Mutational analysis of a minibinder against an archaeal Rieske domain-containing protein

The target was a Rieske domain-containing protein from Archaea.

Target sequence: MPDEYVRVASTSEIPADKMKAVQYKSQQICLANIKGKFCAIKNTCTHLGGPLAQGKLEDHIVECPWHGSRFDLTTGEVRRGPAQTPEPVYEVKVEGTSILIRPK

Starting binder sequence: QPPSLLQIATQMLFEALKAGDPDRAMEVAKEAWEKSRSKEALKALLDMVEKYPTGMKKEVVEKVRKYIRKLLRDN

Structure prediction before any mutation:
């Protein structure tokens, strides 16, 4: 019944204050390293599908590279439109150097 | 679930700008206009270009911006 954790990256792939698109089953996920804490949200901007991991990361806020929607990486909440719908959030677990995620 | 024509064109335009390939970007915009005949689609593409996306060369973005504005003006 609970969604399984899936290994999506090594901790070395994502230095502090960087982010990367990773795959959870059929979905792309924006995985960010925020000062040593890993956060994950769906990578597809809820406005028109822009790739969040290719945008800008400022603190815990990601800005979509297409039209500048901003999302809180810890909660998925929209901080600035044109997006109006939150991003799904993923739980992140680190085991050794492995980063595992599952839907929250 | 399938991406719309606008979503496909936006992704292709974004990738061409990242590659520093203004000719490809202008081709994407031209094809999007020809397939959709939608000025709203062109305006959405232009809006992305005018955001001056991170990591893109200023001269490439400016060339593509001018081209899309010309498409809007001429149609």
């Amino acid at each position: 019944m609970p969604d399984e954790y899936v290994r999506v990256a090594s901790t070395s792939e994502i230095p502090a204050d960087k982010m990367k698109a990773v795959q959870y089953k059929s979905q792309q996920i924006c995985l960010a390293n925020i000062k040593g804490k890993f956060c994950a949200i769906k990578n597809t901007c809820t406005h028109l599908g822009g790739p969040l991991a290719q945008g800008k990361l400022e603190d815990h806020i990601v800005e979509c590279p297409w039209h500048g929607s901003r999302f809180d990486l810890t909660t998925g909440e929209v901080r600035r439109g044109p997006a109006q719908t939150p991003e799904p959030v993923y739980e992140v677990k680190v085991e050794g150097t492995s980063i595992l995620i599952r839907p929250k | 679930q399938p991406p719309s024509l606008l979503q496909i064109a936006t992704q292709m335009l974004f990738e061409a700008l990242k590659a520093g390939d203004p000719d490809r970007a202008m081709e994407v915009a031209k094809e999007a206009w020809e397939k959709s005949r939608s000025k709203e689609a062109l305006k959405a593409l232009l809006d992305m270009v005018e955001k001056y996306p991170t990591g893109m060369k200023k001269e490439v973005v400016e060339k593509v911006r001018k081209y899309i504005r010309k498409l809007l003006r001429d149609n």

All structures and binding outcomes were predicted from models of the complex, and none was measured.

1. The first design introduced T10H in helix 1 of the binder, where threonine had packed against the target's W66. Much tighter binding was computed, and the design became the incumbent. H10 kept the W66 contact and also reached the target's H67, packing against it and forming a hydrogen bond. The gain probably arose because an imidazole ring offers both a flat packing surface and polar nitrogens.

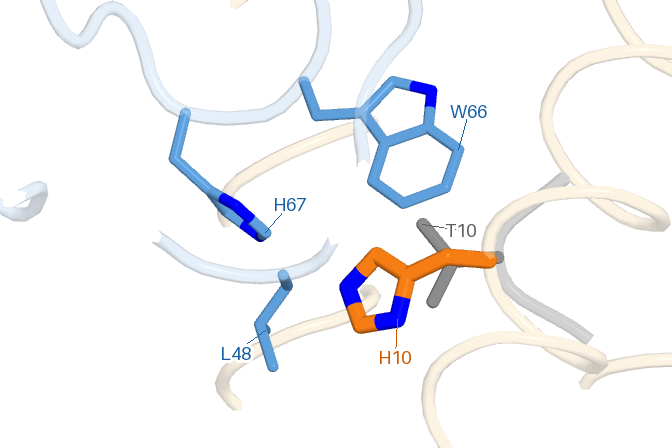
T10H near target residues L48, W66 and H67, with the old side chain in gray, the new one in orange and the target's residues in blue. These views use one predicted model apiece and draw its polar contacts as dashes; the description keeps to bonds found in a majority of the models.

2. F14W, also in helix 1, replaced a phenylalanine that lay against the target's P51, Q54, P65 and W66. Predicted binding strength grew, and the mutation was carried forward. W14 packed on P65 and W66 and hydrogen-bonded to Q54, which phenylalanine's side chain cannot do. This combination apparently outweighed the loss of a hydrogen bond between binder Q7 and the backbone of target L48.

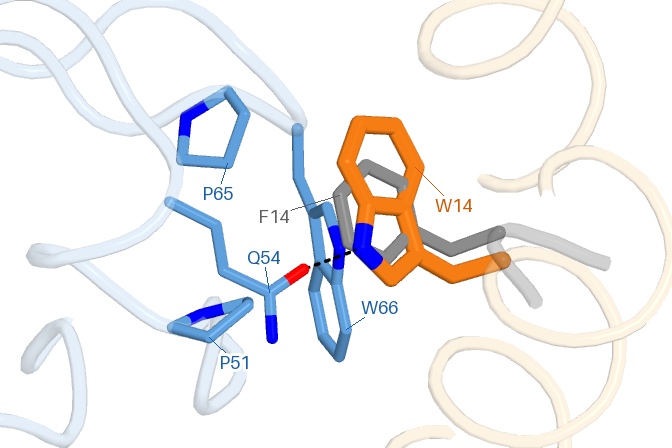
F14W with target residues P51, Q54, P65 and W66.

3. L6W and Q11K were made together in helix 1, where L6 had touched the target's L48 and Q11 its W66. The pair reduced predicted affinity, so the incumbent stood. W6 found no stable contact with the target, and K11 only grazed W66. Reduced packing was the likely cause, although the cost could not be assigned to either mutation alone.

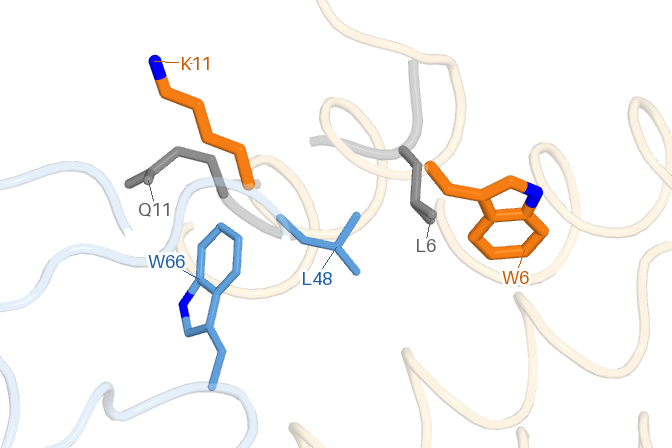
L6W and Q11K with target residues L48 and W66.

4. K51H altered a helix 3 lysine that, in the incumbent, formed a salt bridge with the target's E63 and packed on H67 and G68. Computed binding was essentially unaltered, and lysine was retained. H51 hydrogen-bonded to E63 and lay along the target from P65 to G68, so broader packing may have compensated for the lost charge pair.

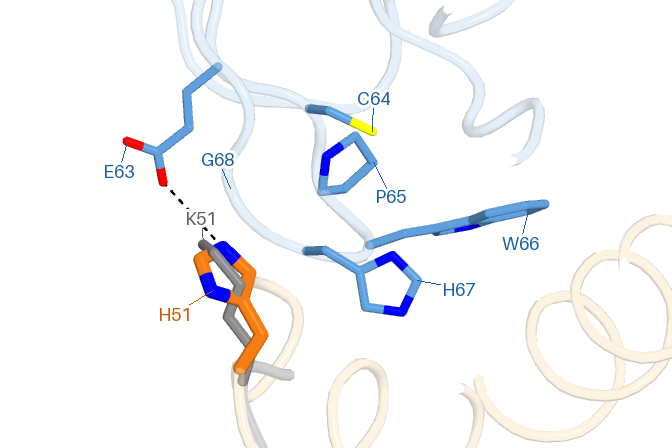
K51H beside target residues E63 to G68.

5. W14L exchanged the helix 1 tryptophan, with its hydrogen bond to target Q54 and its packing on P65 and W66, for leucine. Predicted binding strength shrank sharply, and the design was discarded. The variant could not be placed reliably on the target. Leucine lacks both an aromatic face and a polar group, which suggested that hydrophobicity alone was insufficient here.

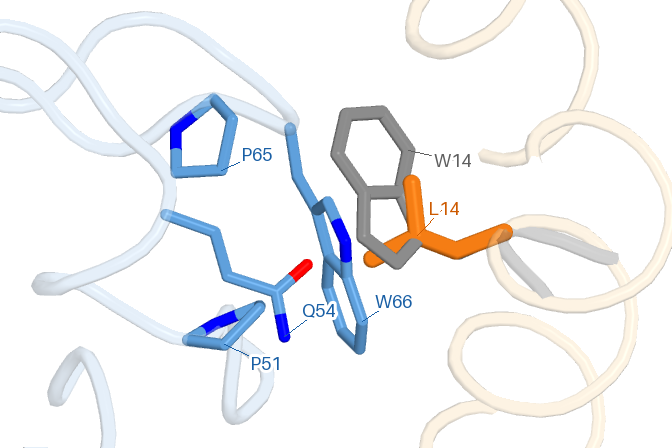
W14L laid onto the earlier design's pose, with target residues P51, Q54, P65 and W66.

6. Q7V replaced the helix 1 glutamine that rested against the target's L48. The substitution greatly reduced predicted affinity and was not kept. V7 made only marginal contact with L48 and W66. Valine, which is short and branches close to the backbone, may have lacked the necessary reach, and it is also less favorable in a helix.

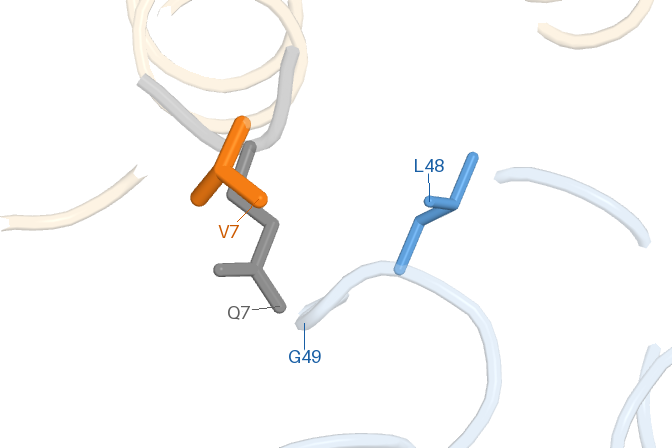
Q7V with target residues L48 and G49.

7. M48F put phenylalanine in place of the helix 3 methionine that packed on the target's W66. Much weaker binding was computed, and the incumbent was unchanged. No dependable binding arrangement emerged, leaving no new contacts to interpret. One possibility was that a rigid ring could not fit a space to which flexible methionine had adapted.

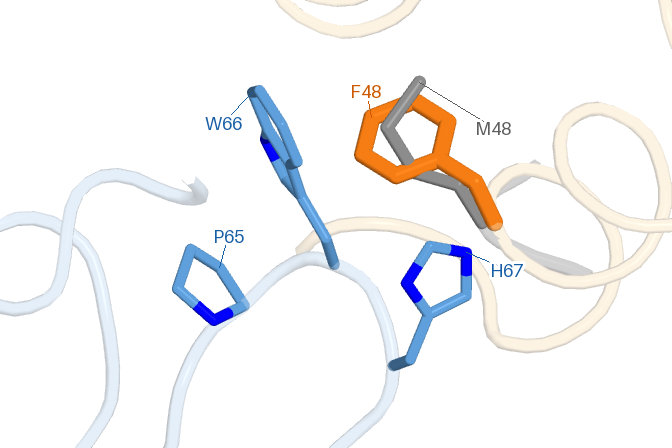
M48F laid onto the earlier design's pose, with target residues P65, W66 and H67.

8. A44S added a hydroxyl group at a helix 3 position whose backbone already hydrogen-bonded to the target's H67. Predicted binding strength rose, making this design the incumbent. S44 preserved the backbone bond and added a side-chain hydrogen bond to H67, while binder M48 also came into contact with that histidine. Serine probably suited the site by supplying a polar partner with little extra bulk.

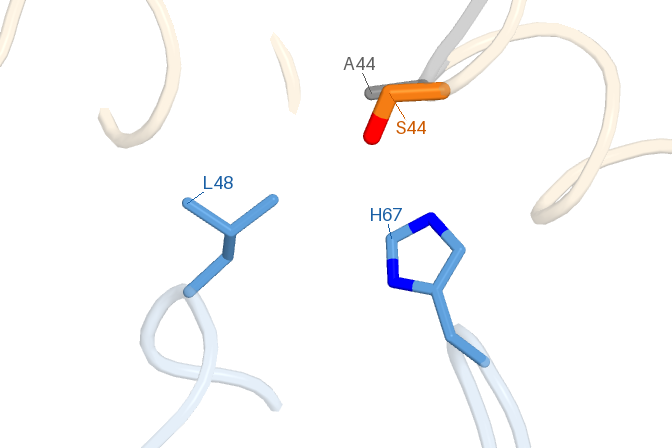
A44S with target residues L48 and H67.

9. Q11K in helix 1 was next combined with K51R in helix 3. Q11 had packed on the target's W66, while K51 had formed a salt bridge with E63 and touched H67 and G68. The pair enhanced predicted affinity, and both mutations were carried forward. K11 only brushed W66. R51 kept the salt bridge and the H67 contact but approached the target's similarly charged R80, and binder M48 lost its contact with H67. Arginine's broad guanidinium group may have paired better with E63, but the contacts did not clearly explain the gain, and neither mutation was tested alone.

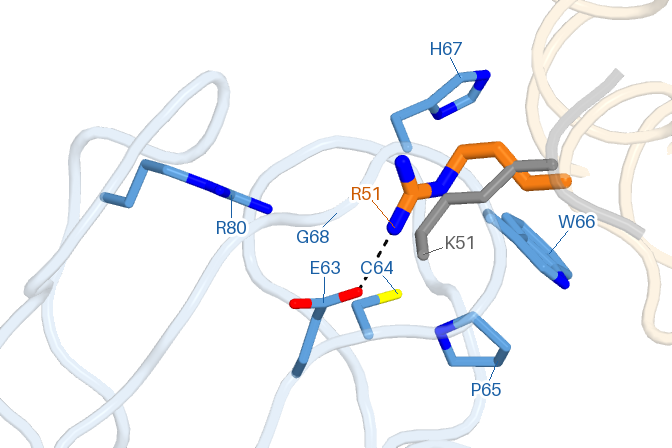
K51R beside target residues E63 to G68 and R80.

10. H10P replaced the helix 1 histidine that packed on the target's W66 and H67 and hydrogen-bonded to the latter. Computed binding was far weaker, so histidine stayed. Modeling gave no trustworthy placement for the variant. Proline cannot reproduce the imidazole's interactions, and because it lacks a backbone amide hydrogen, it probably disturbed the helix as well.

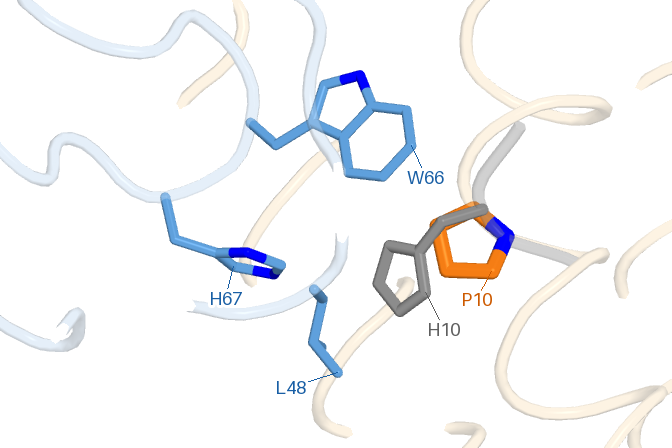
H10P with target residues L48, W66 and H67.

11. M48F was tried again in the updated incumbent, where the helix 3 methionine still lay against the target's W66. Predicted binding strength fell steeply, and the mutation was again rejected. This time the complex could be modeled, with F48 packing on W66 and H67, but binder W14 lost its hydrogen bond to target Q54. The ring may have gained local contact by shifting the wider interface out of position.

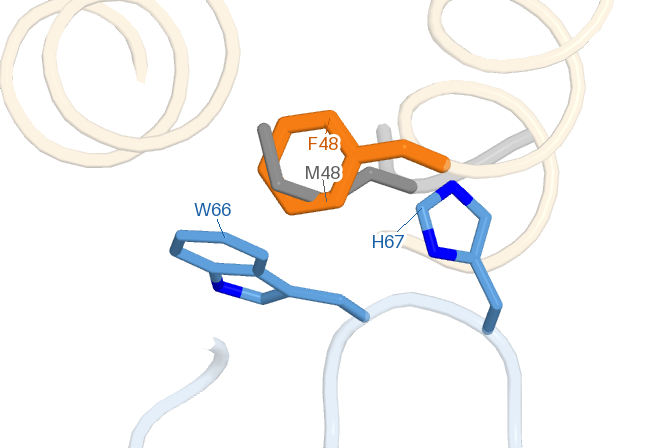
M48F with target residues W66 and H67.

12. D47S shortened the helix 3 aspartate that packed on the target's H67. The substitution was about neutral with respect to predicted affinity and was not adopted. S47 lay at the very edge of contact with W66 and H67, which implied that neither the aspartate's charge nor its packing contributed much.

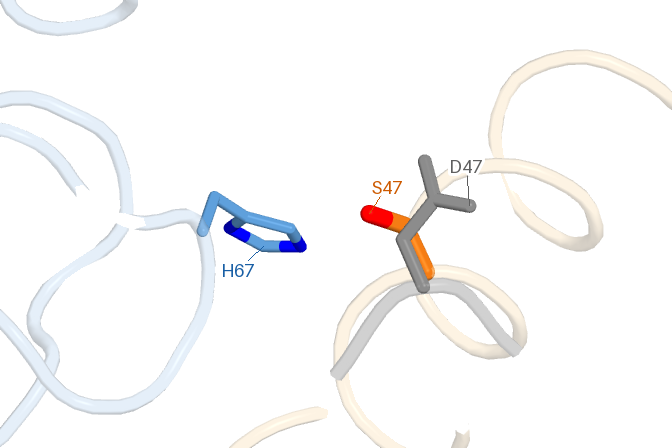
D47S with target residue H67.

13. Q7F placed an aromatic ring in helix 1, where glutamine had contacted the target's L48. Computed binding remained about the same, and the incumbent kept Q7. F7 packed on G49 and W66 instead, apparently trading one contact surface for another. Set beside the valine result, this suggested that reach mattered more than polarity at this position.

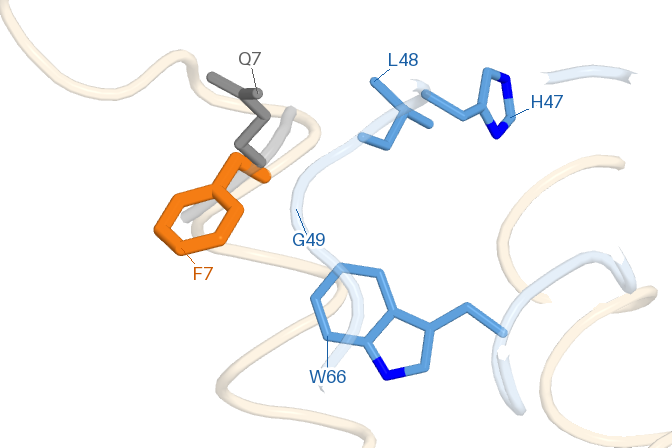
Q7F with target residues H47, L48, G49 and W66.

14. W14Q replaced the helix 1 tryptophan, which by then packed on the target's P51, P65 and W66 and hydrogen-bonded to Q54. Predicted binding strength dropped greatly, and the design was set aside. Q14 packed on W66 and hydrogen-bonded to it, but no longer engaged Q54 or the prolines. Binder S44 also lost its side-chain bond to target H67. A polar group evidently could not make up for the missing aromatic surface.

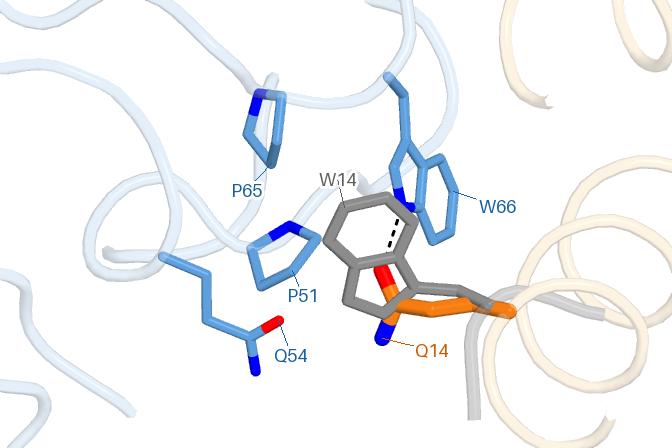
W14Q with target residues P51, Q54, P65 and W66.

15. M48R introduced a positive charge in helix 3, at the methionine adjoining the target's W66. The substitution severely reduced predicted affinity, leaving the incumbent in place. The variant had no well-defined position on the target. Confining a bulky, strongly hydrated guanidinium group at a nonpolar contact was plausibly costly.

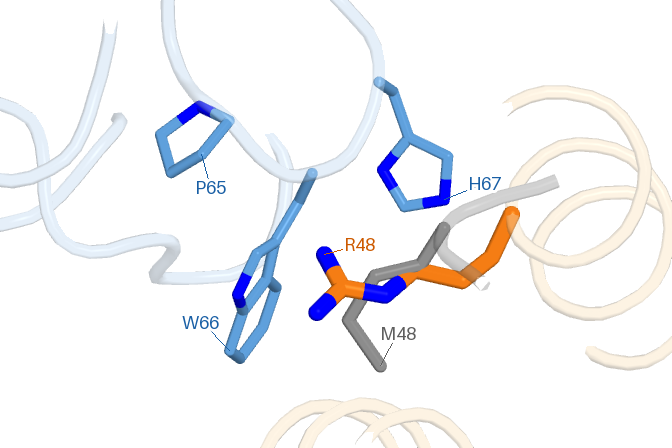
M48R with target residues P65, W66 and H67.

16. M48K replaced the same W66-contacting methionine with lysine, which is similarly unbranched and flexible. Much weaker binding was computed, and methionine was kept. Again the binder's placement was too uncertain to yield contacts. Together with the phenylalanine and arginine results, this suggested that the site required a side chain that was both pliable and uncharged.

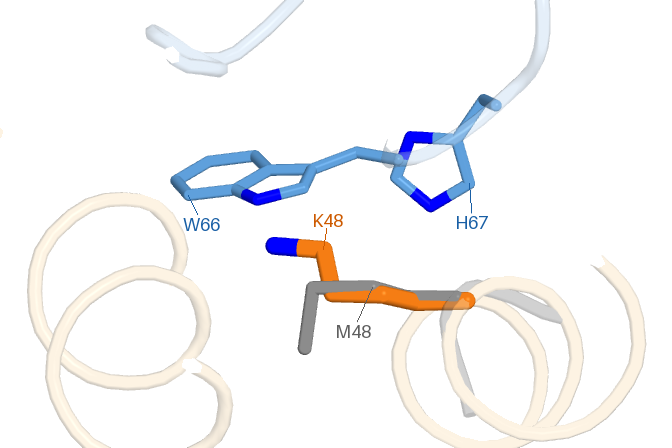
M48K laid onto the earlier design's pose, with target residues W66 and H67.

17. K11Q restored glutamine in helix 1, where lysine had scarcely reached the target's W66, while D47H changed the helix 3 aspartate lying against H67. Predicted binding strength persisted at about the same level, and neither mutation was carried forward. Q11 regained its packing on W66, and the binder's new H47 packed on target H67. Both positions appeared tolerant, although opposing effects could not be excluded.

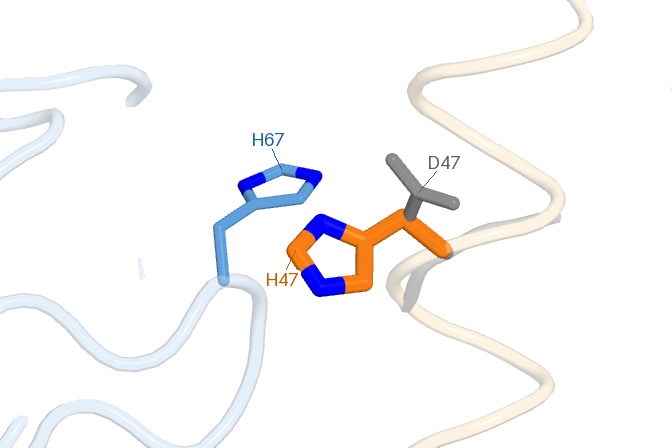
D47H with target residue H67.

18. H10F substituted phenylalanine for the helix 1 histidine, which contacted the target's W66 and hydrogen-bonded to and packed on H67. The substitution lowered predicted affinity by a large margin and was rejected. F10 packed on L48, W66 and H67, but the hydrogen bond was gone, and binder L6 lost contact with target L48. Histidine's advantage therefore probably depended on its polar nitrogens and compact size, beyond its being aromatic.

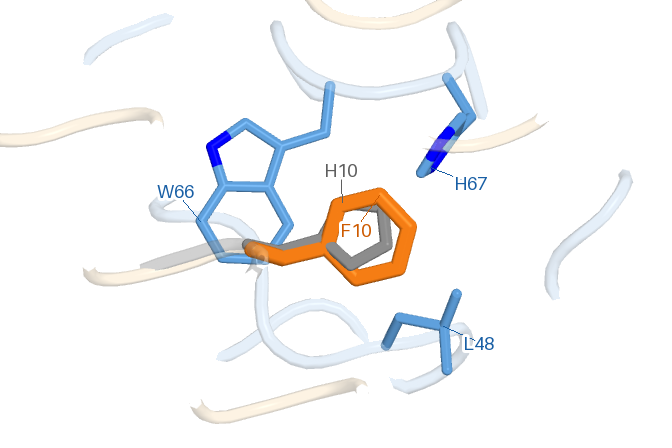
H10F with target residues L48, W66 and H67.

19. W14Y exchanged tryptophan for tyrosine at the helix 1 position facing the target's P51, Q54, P65 and W66. Computed binding was little changed, and the incumbent was retained. Y14 reproduced both the packing on P51, P65 and W66 and the hydrogen bond to Q54. An aromatic ring bearing a hydrogen-bonding group thus seemed to be the feature that mattered.

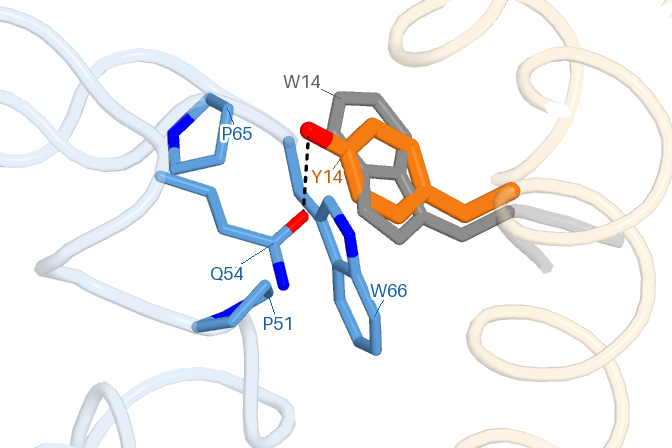
W14Y with target residues P51, Q54, P65 and W66.

The best design overall was the ninth, which carried T10H, Q11K, F14W, A44S and K51R. It was predicted to bind far more tightly than the starting design, and its interface was modeled with confidence.

Final binder sequence: QPPSLLQIAHKMLWEALKAGDPDRAMEVAKEAWEKSRSKEALKSLLDMVERYPTGMKKEVVEKVRKYIRKLLRDN

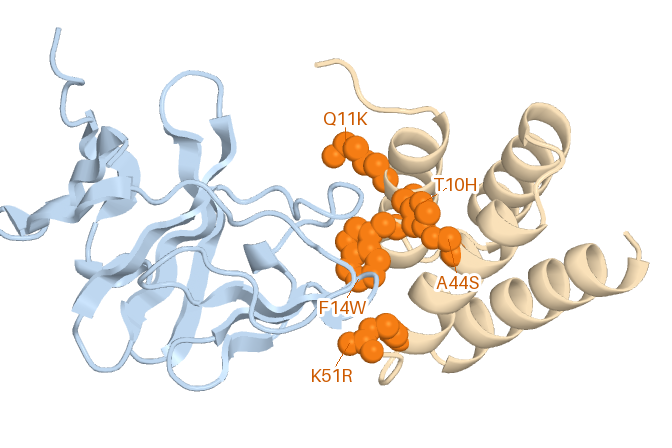
The final complex, with the target in pale blue, the binder in pale orange and the side chains that differ from the start as orange spheres.

The predictions favored a binder that gathered helices 1 and 3 around the target's loop residues W66 and H67, with binder positions 10, 14 and 48 carrying much of the interface. Position 10 favored histidine, which packed on both residues and hydrogen-bonded to H67. Position 14 favored tryptophan or tyrosine, which covered the target's P51, P65 and W66 while bonding to Q54. Position 48 favored flexible, nonpolar methionine against W66.

Around this core, the models favored a small serine at binder position 44 for further bonding to H67, and a partner for target E63 at position 51, where arginine was adopted together with K11. Position 7 accepted glutamine or phenylalanine, leucine was retained at position 6 against target L48, and positions 11 and 47 appeared permissive. The predictions argued against proline or phenylalanine at position 10, nonaromatic residues at 14, a rigid ring or positive charge at 48, valine at 7 and, less certainly, tryptophan at 6.